Side-chain swaps in a minibinder for a peptidoglycan recognition protein

The target is a peptidoglycan recognition protein family member from Oenococcus sicerae, possibly a single domain of it.

Target sequence: MALKIIRNYITCHDRFKEAIPLLPAGIMIHSTACLDVMAADWFTMWHKSLAAGEINREAAVHAFVDDQAVYQYWPWMICGWHAGGRVIITRIAIETCEPAGIEYAEDSFDLIVYDSTVFAKYFEKVWQDDIQLSLWLCQQFQIAPGNIISHHEGF

The site spans a helix bearing Phe123, Trp127 and Leu135, strands around His30 and Ile148, a loop from Glu98 to Asp110, and the N-terminal strand. The 68-residue binder meets it mainly with two helices and a short strand.

Starting binder: DVVEAVLRFMQGARSDSPRGRRNPRRYARLEADAVRRLRDHVRAVALAGAVTVVDADGEELSPAEILQ

All structures and outcomes here are computed, and none has been confirmed by experiment. Every swap is in the binder, and each mutant is compared with the template, the best design so far.

Would ordering Glu31→Ile with Leu38→Ile give a better binder? No, a far worse one is predicted. In the second helix, Glu31 hydrogen-bonds to target His151 and His152, which isoleucine cannot do. Ile38 keeps target Trp127 but trades Asp130 and Ile148 for Ile29 and Ile131. Either change could be costly.

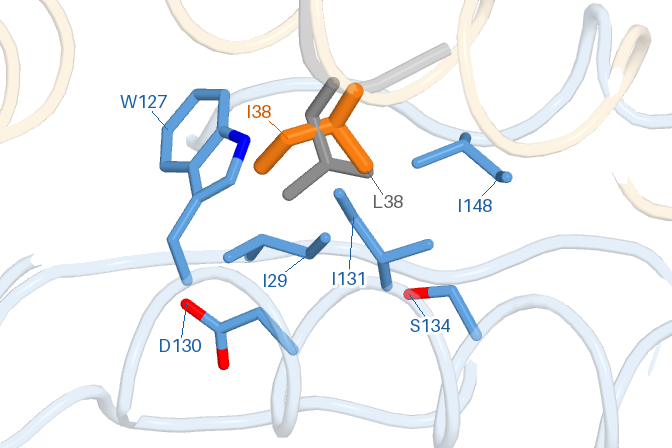
Leu38→Ile near target Trp127, Ile131 and Ile148, with the old side chain gray, the new one orange and target residues blue. Each close-up shows one of several predicted models, with close polar atoms joined by dashes; a bond that most other predictions lack is treated as absent in the text.

Any binding penalty from Glu31→Arg with Val54→Glu? None is predicted, and no bonus either. Arg31 rests against target Ser150 without the histidine hydrogen bonds, so these seem dispensable here. On the strand, Glu54 keeps the backbone pairing with target Leu3 and Ile5, which needs no particular side chain.

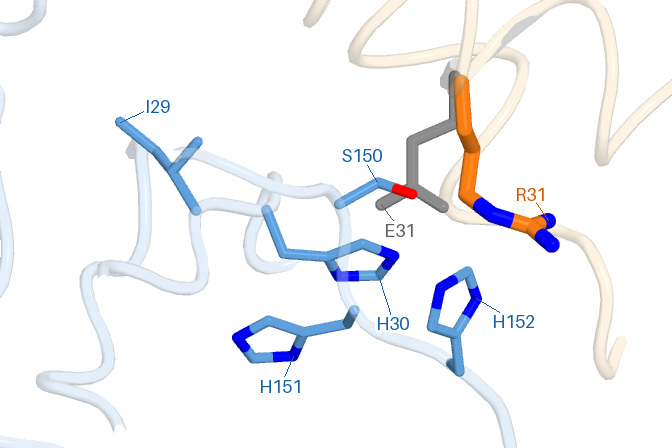
Glu31→Arg near target Ser150, His151 and His152.

Up, down or flat: binding after Arg26→Phe with Ala28→Ser? Flat, as modelled. Early in the second helix, Phe26 gives up a salt bridge to target Asp110, while Ser28 stays against target His152 and adds a backbone hydrogen bond. The bridge may matter little, or the changes may cancel.

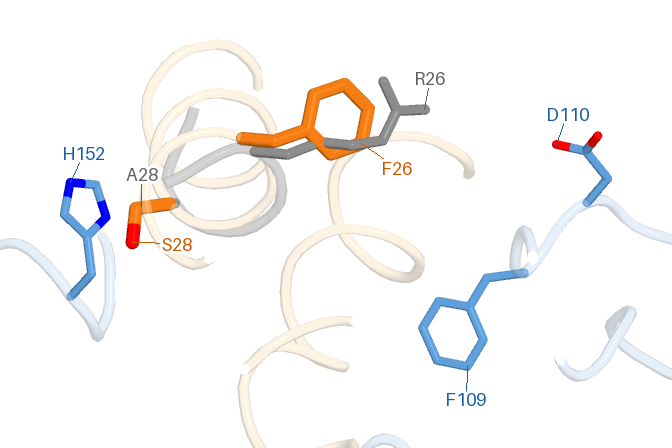
Arg26→Phe and Ala28→Ser with target Phe109, Asp110 and His152.

Suppose Phe9→Tyr and Arg39→His were present. Would the binder be poorer? Yes, far poorer in the prediction. From the first helix, Phe9 nestles among target Ile29, His30, Ser31, Thr96 and Trp127. Tyrosine hydrogen-bonds to the His30 backbone but loses Ser31 and Trp127, so its hydroxyl may fit badly. His39, in the second helix, also loses target Pro145.

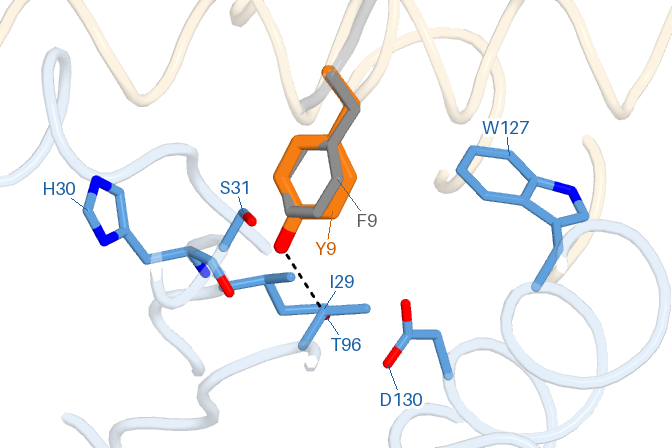
Phe9→Tyr among target Ile29, His30, Thr96 and Trp127.

Would Glu31→Asn with Ala34→Leu be an upgrade to order? No, predicted binding is worse. The shorter Asn31 only grazes target Ser150. A turn along the helix, Leu34 reaches target Trp127, but the binder's Val6 and Phe9 lose that ring, suggesting that the added bulk displaces them.

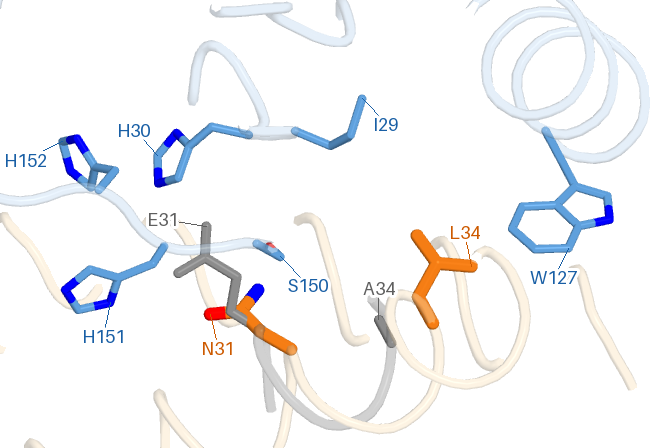
Glu31→Asn and Ala34→Leu near target Trp127, Ser150 and His152.

Is there a penalty for Arg14→Lys with Ala34→Arg? Yes, a large predicted one. Arg14, on the first helix, forms a salt bridge with target Glu98 and lies against Ala33 and Tyr104. Lysine keeps the charge but none of these contacts, perhaps for want of arginine's flat, hydrogen-bonding tip. Arg34 finds no stable partner and may share the blame.

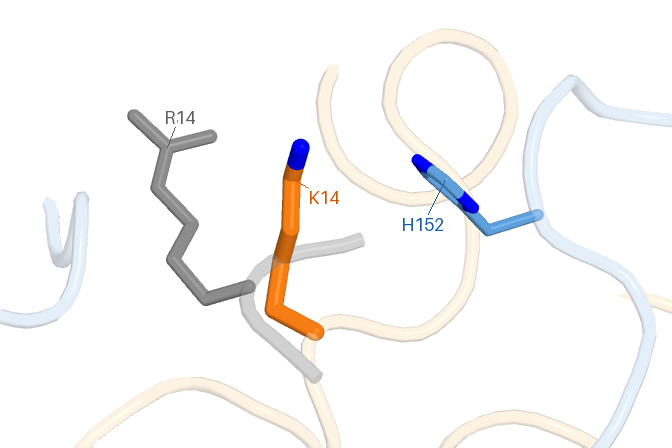
Arg14→Lys near target His152, with the old binder overlaid on the new pose.

Does binding go up, down or stay flat after Met10→Phe with Pro24→Ala? Up, in the prediction. Met10, on the first helix, touches target Glu98 and Phe123. Phenylalanine keeps both and adds Ser31, Thr96, Cys97, Pro99 and Ile102, apparently filling the pocket more fully. Position 24 has no lasting target contact either way, though alanine could help the second helix form. Both swaps enter the template.

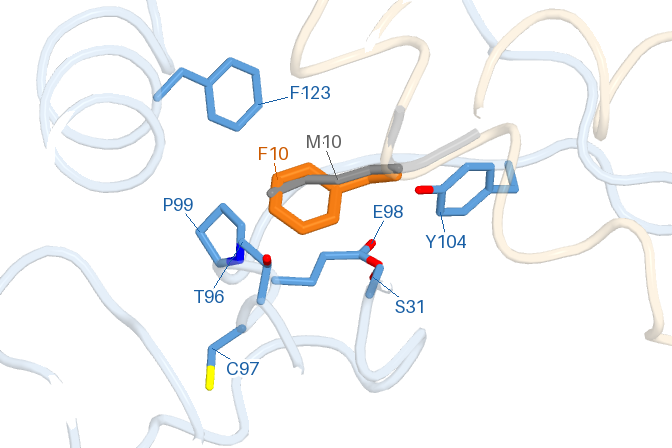
Met10→Phe among target Thr96, Glu98, Pro99 and Phe123.

With Val6→Phe and Arg19→Glu, would the binder be poorer? Yes, the computed drop is large. Arg19, in the loop between the first two helices, hydrogen-bonds to the backbone of target Ala105, Glu106 and Ser108. Glutamate loses these bonds and brings negative charge to an acidic loop. Phe6 keeps target Phe123 and Trp127, but the binder's Val2 and Phe9 lose Trp127.

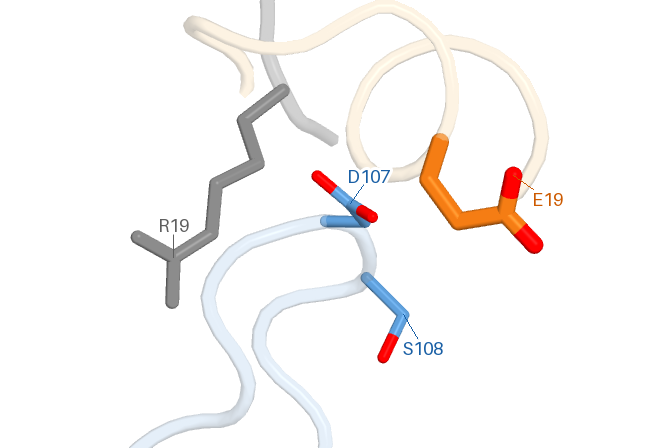
Arg19→Glu near target Asp107 and Ser108, with the old binder overlaid on the new pose.

Would ordering Arg8→Leu with Asp16→Phe improve on the template? No, the mutant is predicted to be worse. The first helix's Arg8 touches target Leu111, and the loop's Asp16 brushes target His151 and His152. Neither hydrophobic replacement settles on the target, and the binder's Arg14 loses hydrogen bonds to target Ala33 and Tyr104.

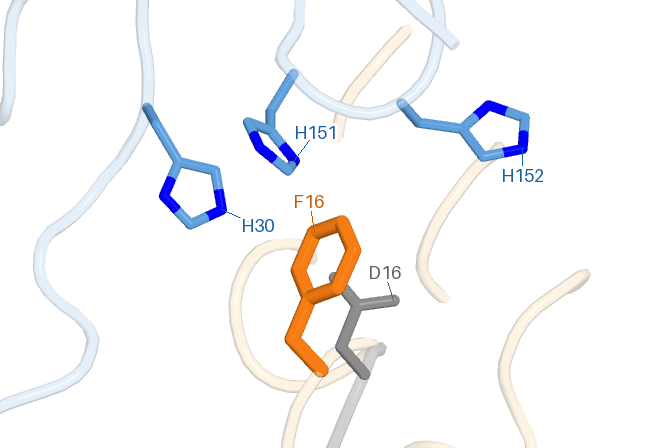
Asp16→Phe near target His30, His151 and His152.

Any cost to Ala13→Trp with Ile66→Leu? Yes, a heavy predicted cost. Trp13 extends beyond target Ser31 to His30 and His151, but the binder's Phe10, Arg14 and Arg19 each lose a contact, as though the big ring shifts the first helix. In the third helix, Leu66 keeps target Trp136, drops Gln140 and gains a backbone hydrogen bond to Trp76.

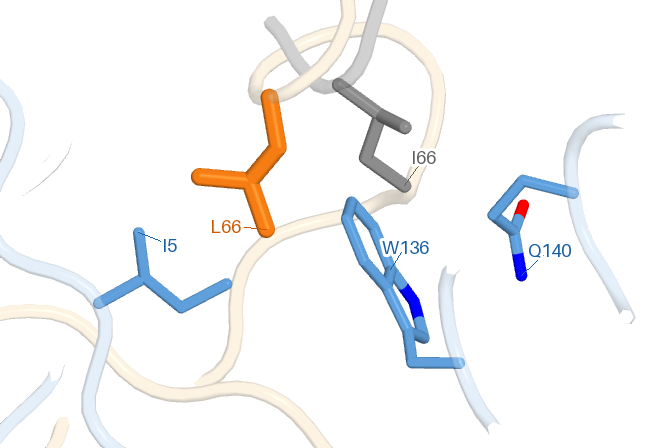
Ile66→Leu near target Ile5, Trp136 and Gln140.

Up, down or flat after Ala34→Gly with Ala46→Glu? Down, as computed. Without a methyl group, position 34 loosens its contact with target Trp127, and glycine may weaken the second helix. Farther along, Glu46 reaches target Leu135 and Pro145, nonpolar neighbours that offer its charge no partner.

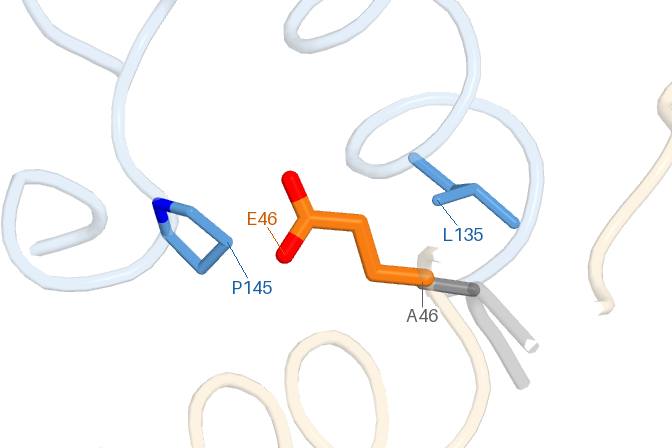
Ala46→Glu beside target Leu135 and Pro145.

Suppose the template carried Phe9→Leu and Phe10→Met. Would it bind more poorly? No, about as well, by prediction. Leu9 retains target Ile29, His30 and Thr96, and Met10 retains target Glu98, Pro99 and Phe123. Smaller hydrophobic residues can apparently serve together, which cautions against crediting the earlier gain to Phe10 alone. Like Tyr9, Leu9 loses Ser31 and Trp127, so that loss alone cannot explain the tyrosine mutant.

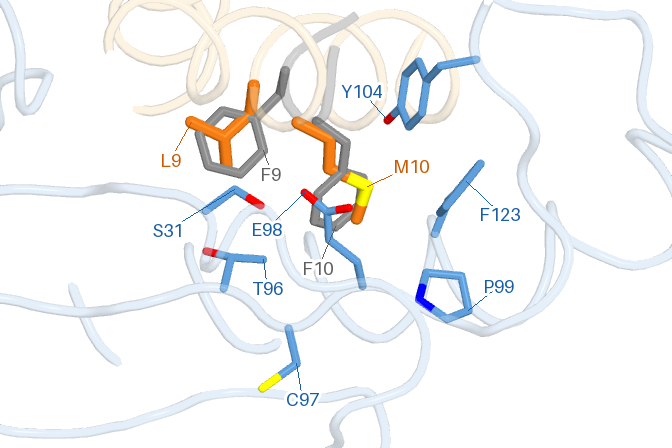
Phe9→Leu and Phe10→Met near target Ser31, Thr96, Glu98 and Phe123.

Would an order for Tyr27→Val with His41→Ile bring a better binder? No, a worse one is expected. Tyr27, in the second helix, lies against target Phe109 and hydrogen-bonds to its backbone and to Asp110. Valine keeps only the nonpolar contact. Ile41 touches target Ile131 as histidine does, making Val27 the likelier cause.

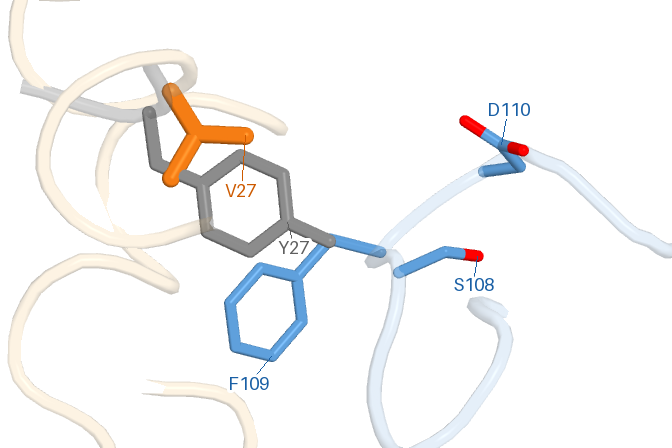
Tyr27→Val beside target Ser108, Phe109 and Asp110.

Any binding penalty from Leu30→Gly with Asp55→Glu? None; the prediction is a bonus. Asp55 only skims the target's N-terminal strand, whereas Glu55 touches target Ala2 and pairs its backbone with Leu3 and Ile5, as the binder's Val54 originally did. The strand appears to slip by one residue, perhaps into a better fit. Position 30 stays clear of the target, so contacts cannot explain its role. Both swaps carry forward.

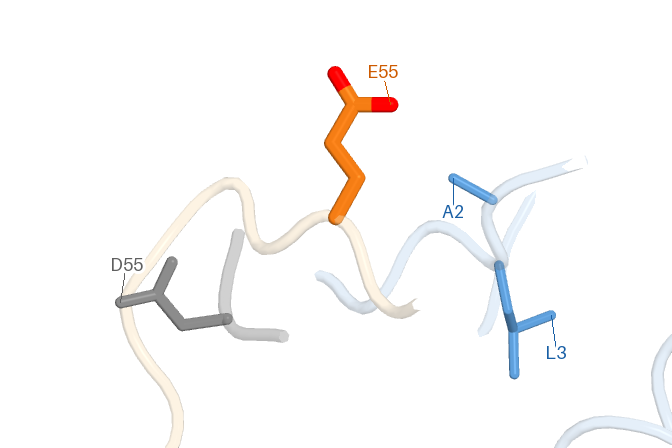
Asp55→Glu near target Ala2 and Leu3, with the old binder overlaid on the new pose.

Is binding up, down or flat after Glu31→Ile with Glu55→Asp? Far down, as modelled. Ile31 loses target Ser150 and the hydrogen bond to His152. Asp55 loses the strand pairing, consistent with aspartate's low strand propensity, though the two effects cannot be separated.

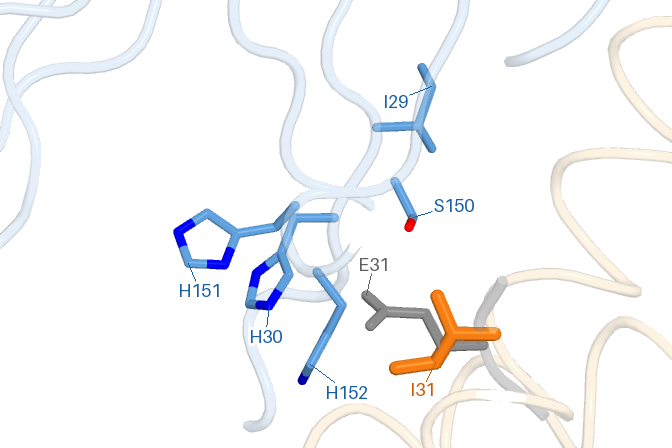
Glu31→Ile near target Ser150, His151 and His152.

If Arg19→Glu and Glu31→Ile were present, would the binder be poorer? Yes, predicted binding falls. Glu19 makes no lasting contact, abandoning target Ala105, Ser108 and Phe109, and Ile31 again touches target His152 without a hydrogen bond.

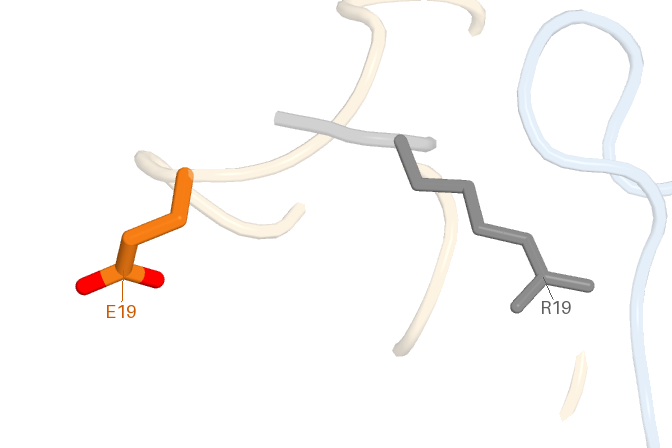
Arg19→Glu with the old binder overlaid on the new pose and no target residue close enough to draw.

Would ordering Val42→Pro with Ile66→Ser give a better binder? No, a worse one in the prediction. Val42 sits among target Ile131, Leu135, Pro145 and Ile148. Proline loses them all and probably distorts the second helix. Ser66 gains contacts with target Trp76 and Trp136, where Ile66 now has none, seemingly too little to compensate.

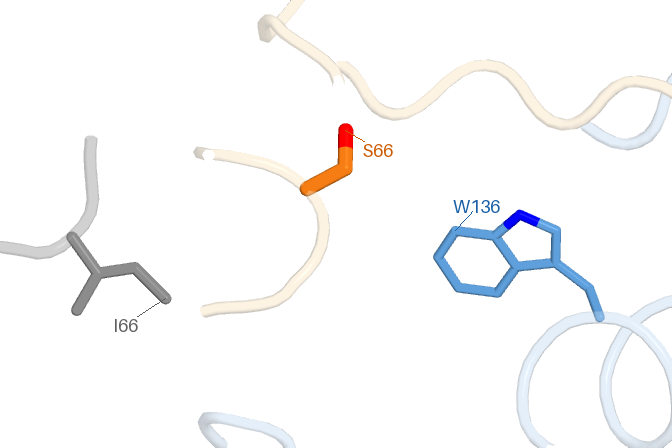
Ile66→Ser near target Trp136, with the old binder overlaid on the new pose.

Is there a penalty for Gly12→Ala with Arg19→Glu? Yes, a large computed one. On the first helix, Ala12 brushes target His152 much as glycine does. Glu19 loses the backbone hydrogen bonds and lies against target Asp107, a like charge. Every mutant containing Glu19 fares worse, which points to that swap, although it never appears alone.

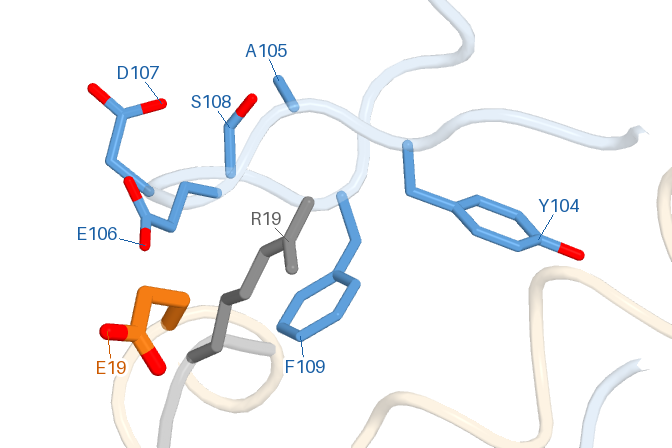
Arg19→Glu beside the target loop from Tyr104 to Phe109.

The best design combines Met10→Phe, Pro24→Ala, Leu30→Gly and Asp55→Glu. It is predicted to bind far better than the start, with a confidently modelled interface.

Final binder: DVVEAVLRFFQGARSDSPRGRRNARRYARGEADAVRRLRDHVRAVALAGAVTVVEADGEELSPAEILQ

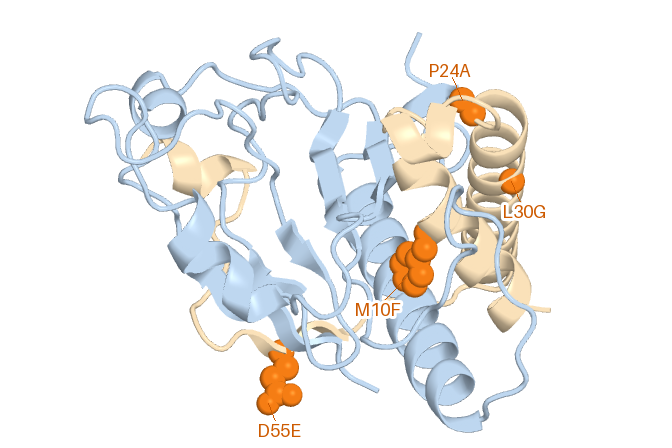
The final complex, with the target pale blue, the binder pale orange and side chains that differ from the start as orange spheres.

For this target, the predictions favor a hydrophobic core with polar anchors around it, though paired swaps leave each residue's share uncertain. In the binder, positions 9 and 10 suit phenylalanines, or leucine and methionine together, near target Thr96 and Phe123. Val6, Leu38 and Val42 cover the target helix from Phe123 to Leu135, while alanine suits positions 13 and 34.

Around that core, the models favor binder Arg14 against target Glu98, and binder Arg19 and Tyr27 hydrogen-bonding to the target's acidic loop. Position 31 seems to want a long polar side chain, glutamate or arginine, and glutamate at 55 accompanies the preferred strand pairing. They disfavor mutants with negative charge at 19, tyrosine at 9, extra bulk at 6, 13 or 34, isoleucine or asparagine at 31, or proline at 42.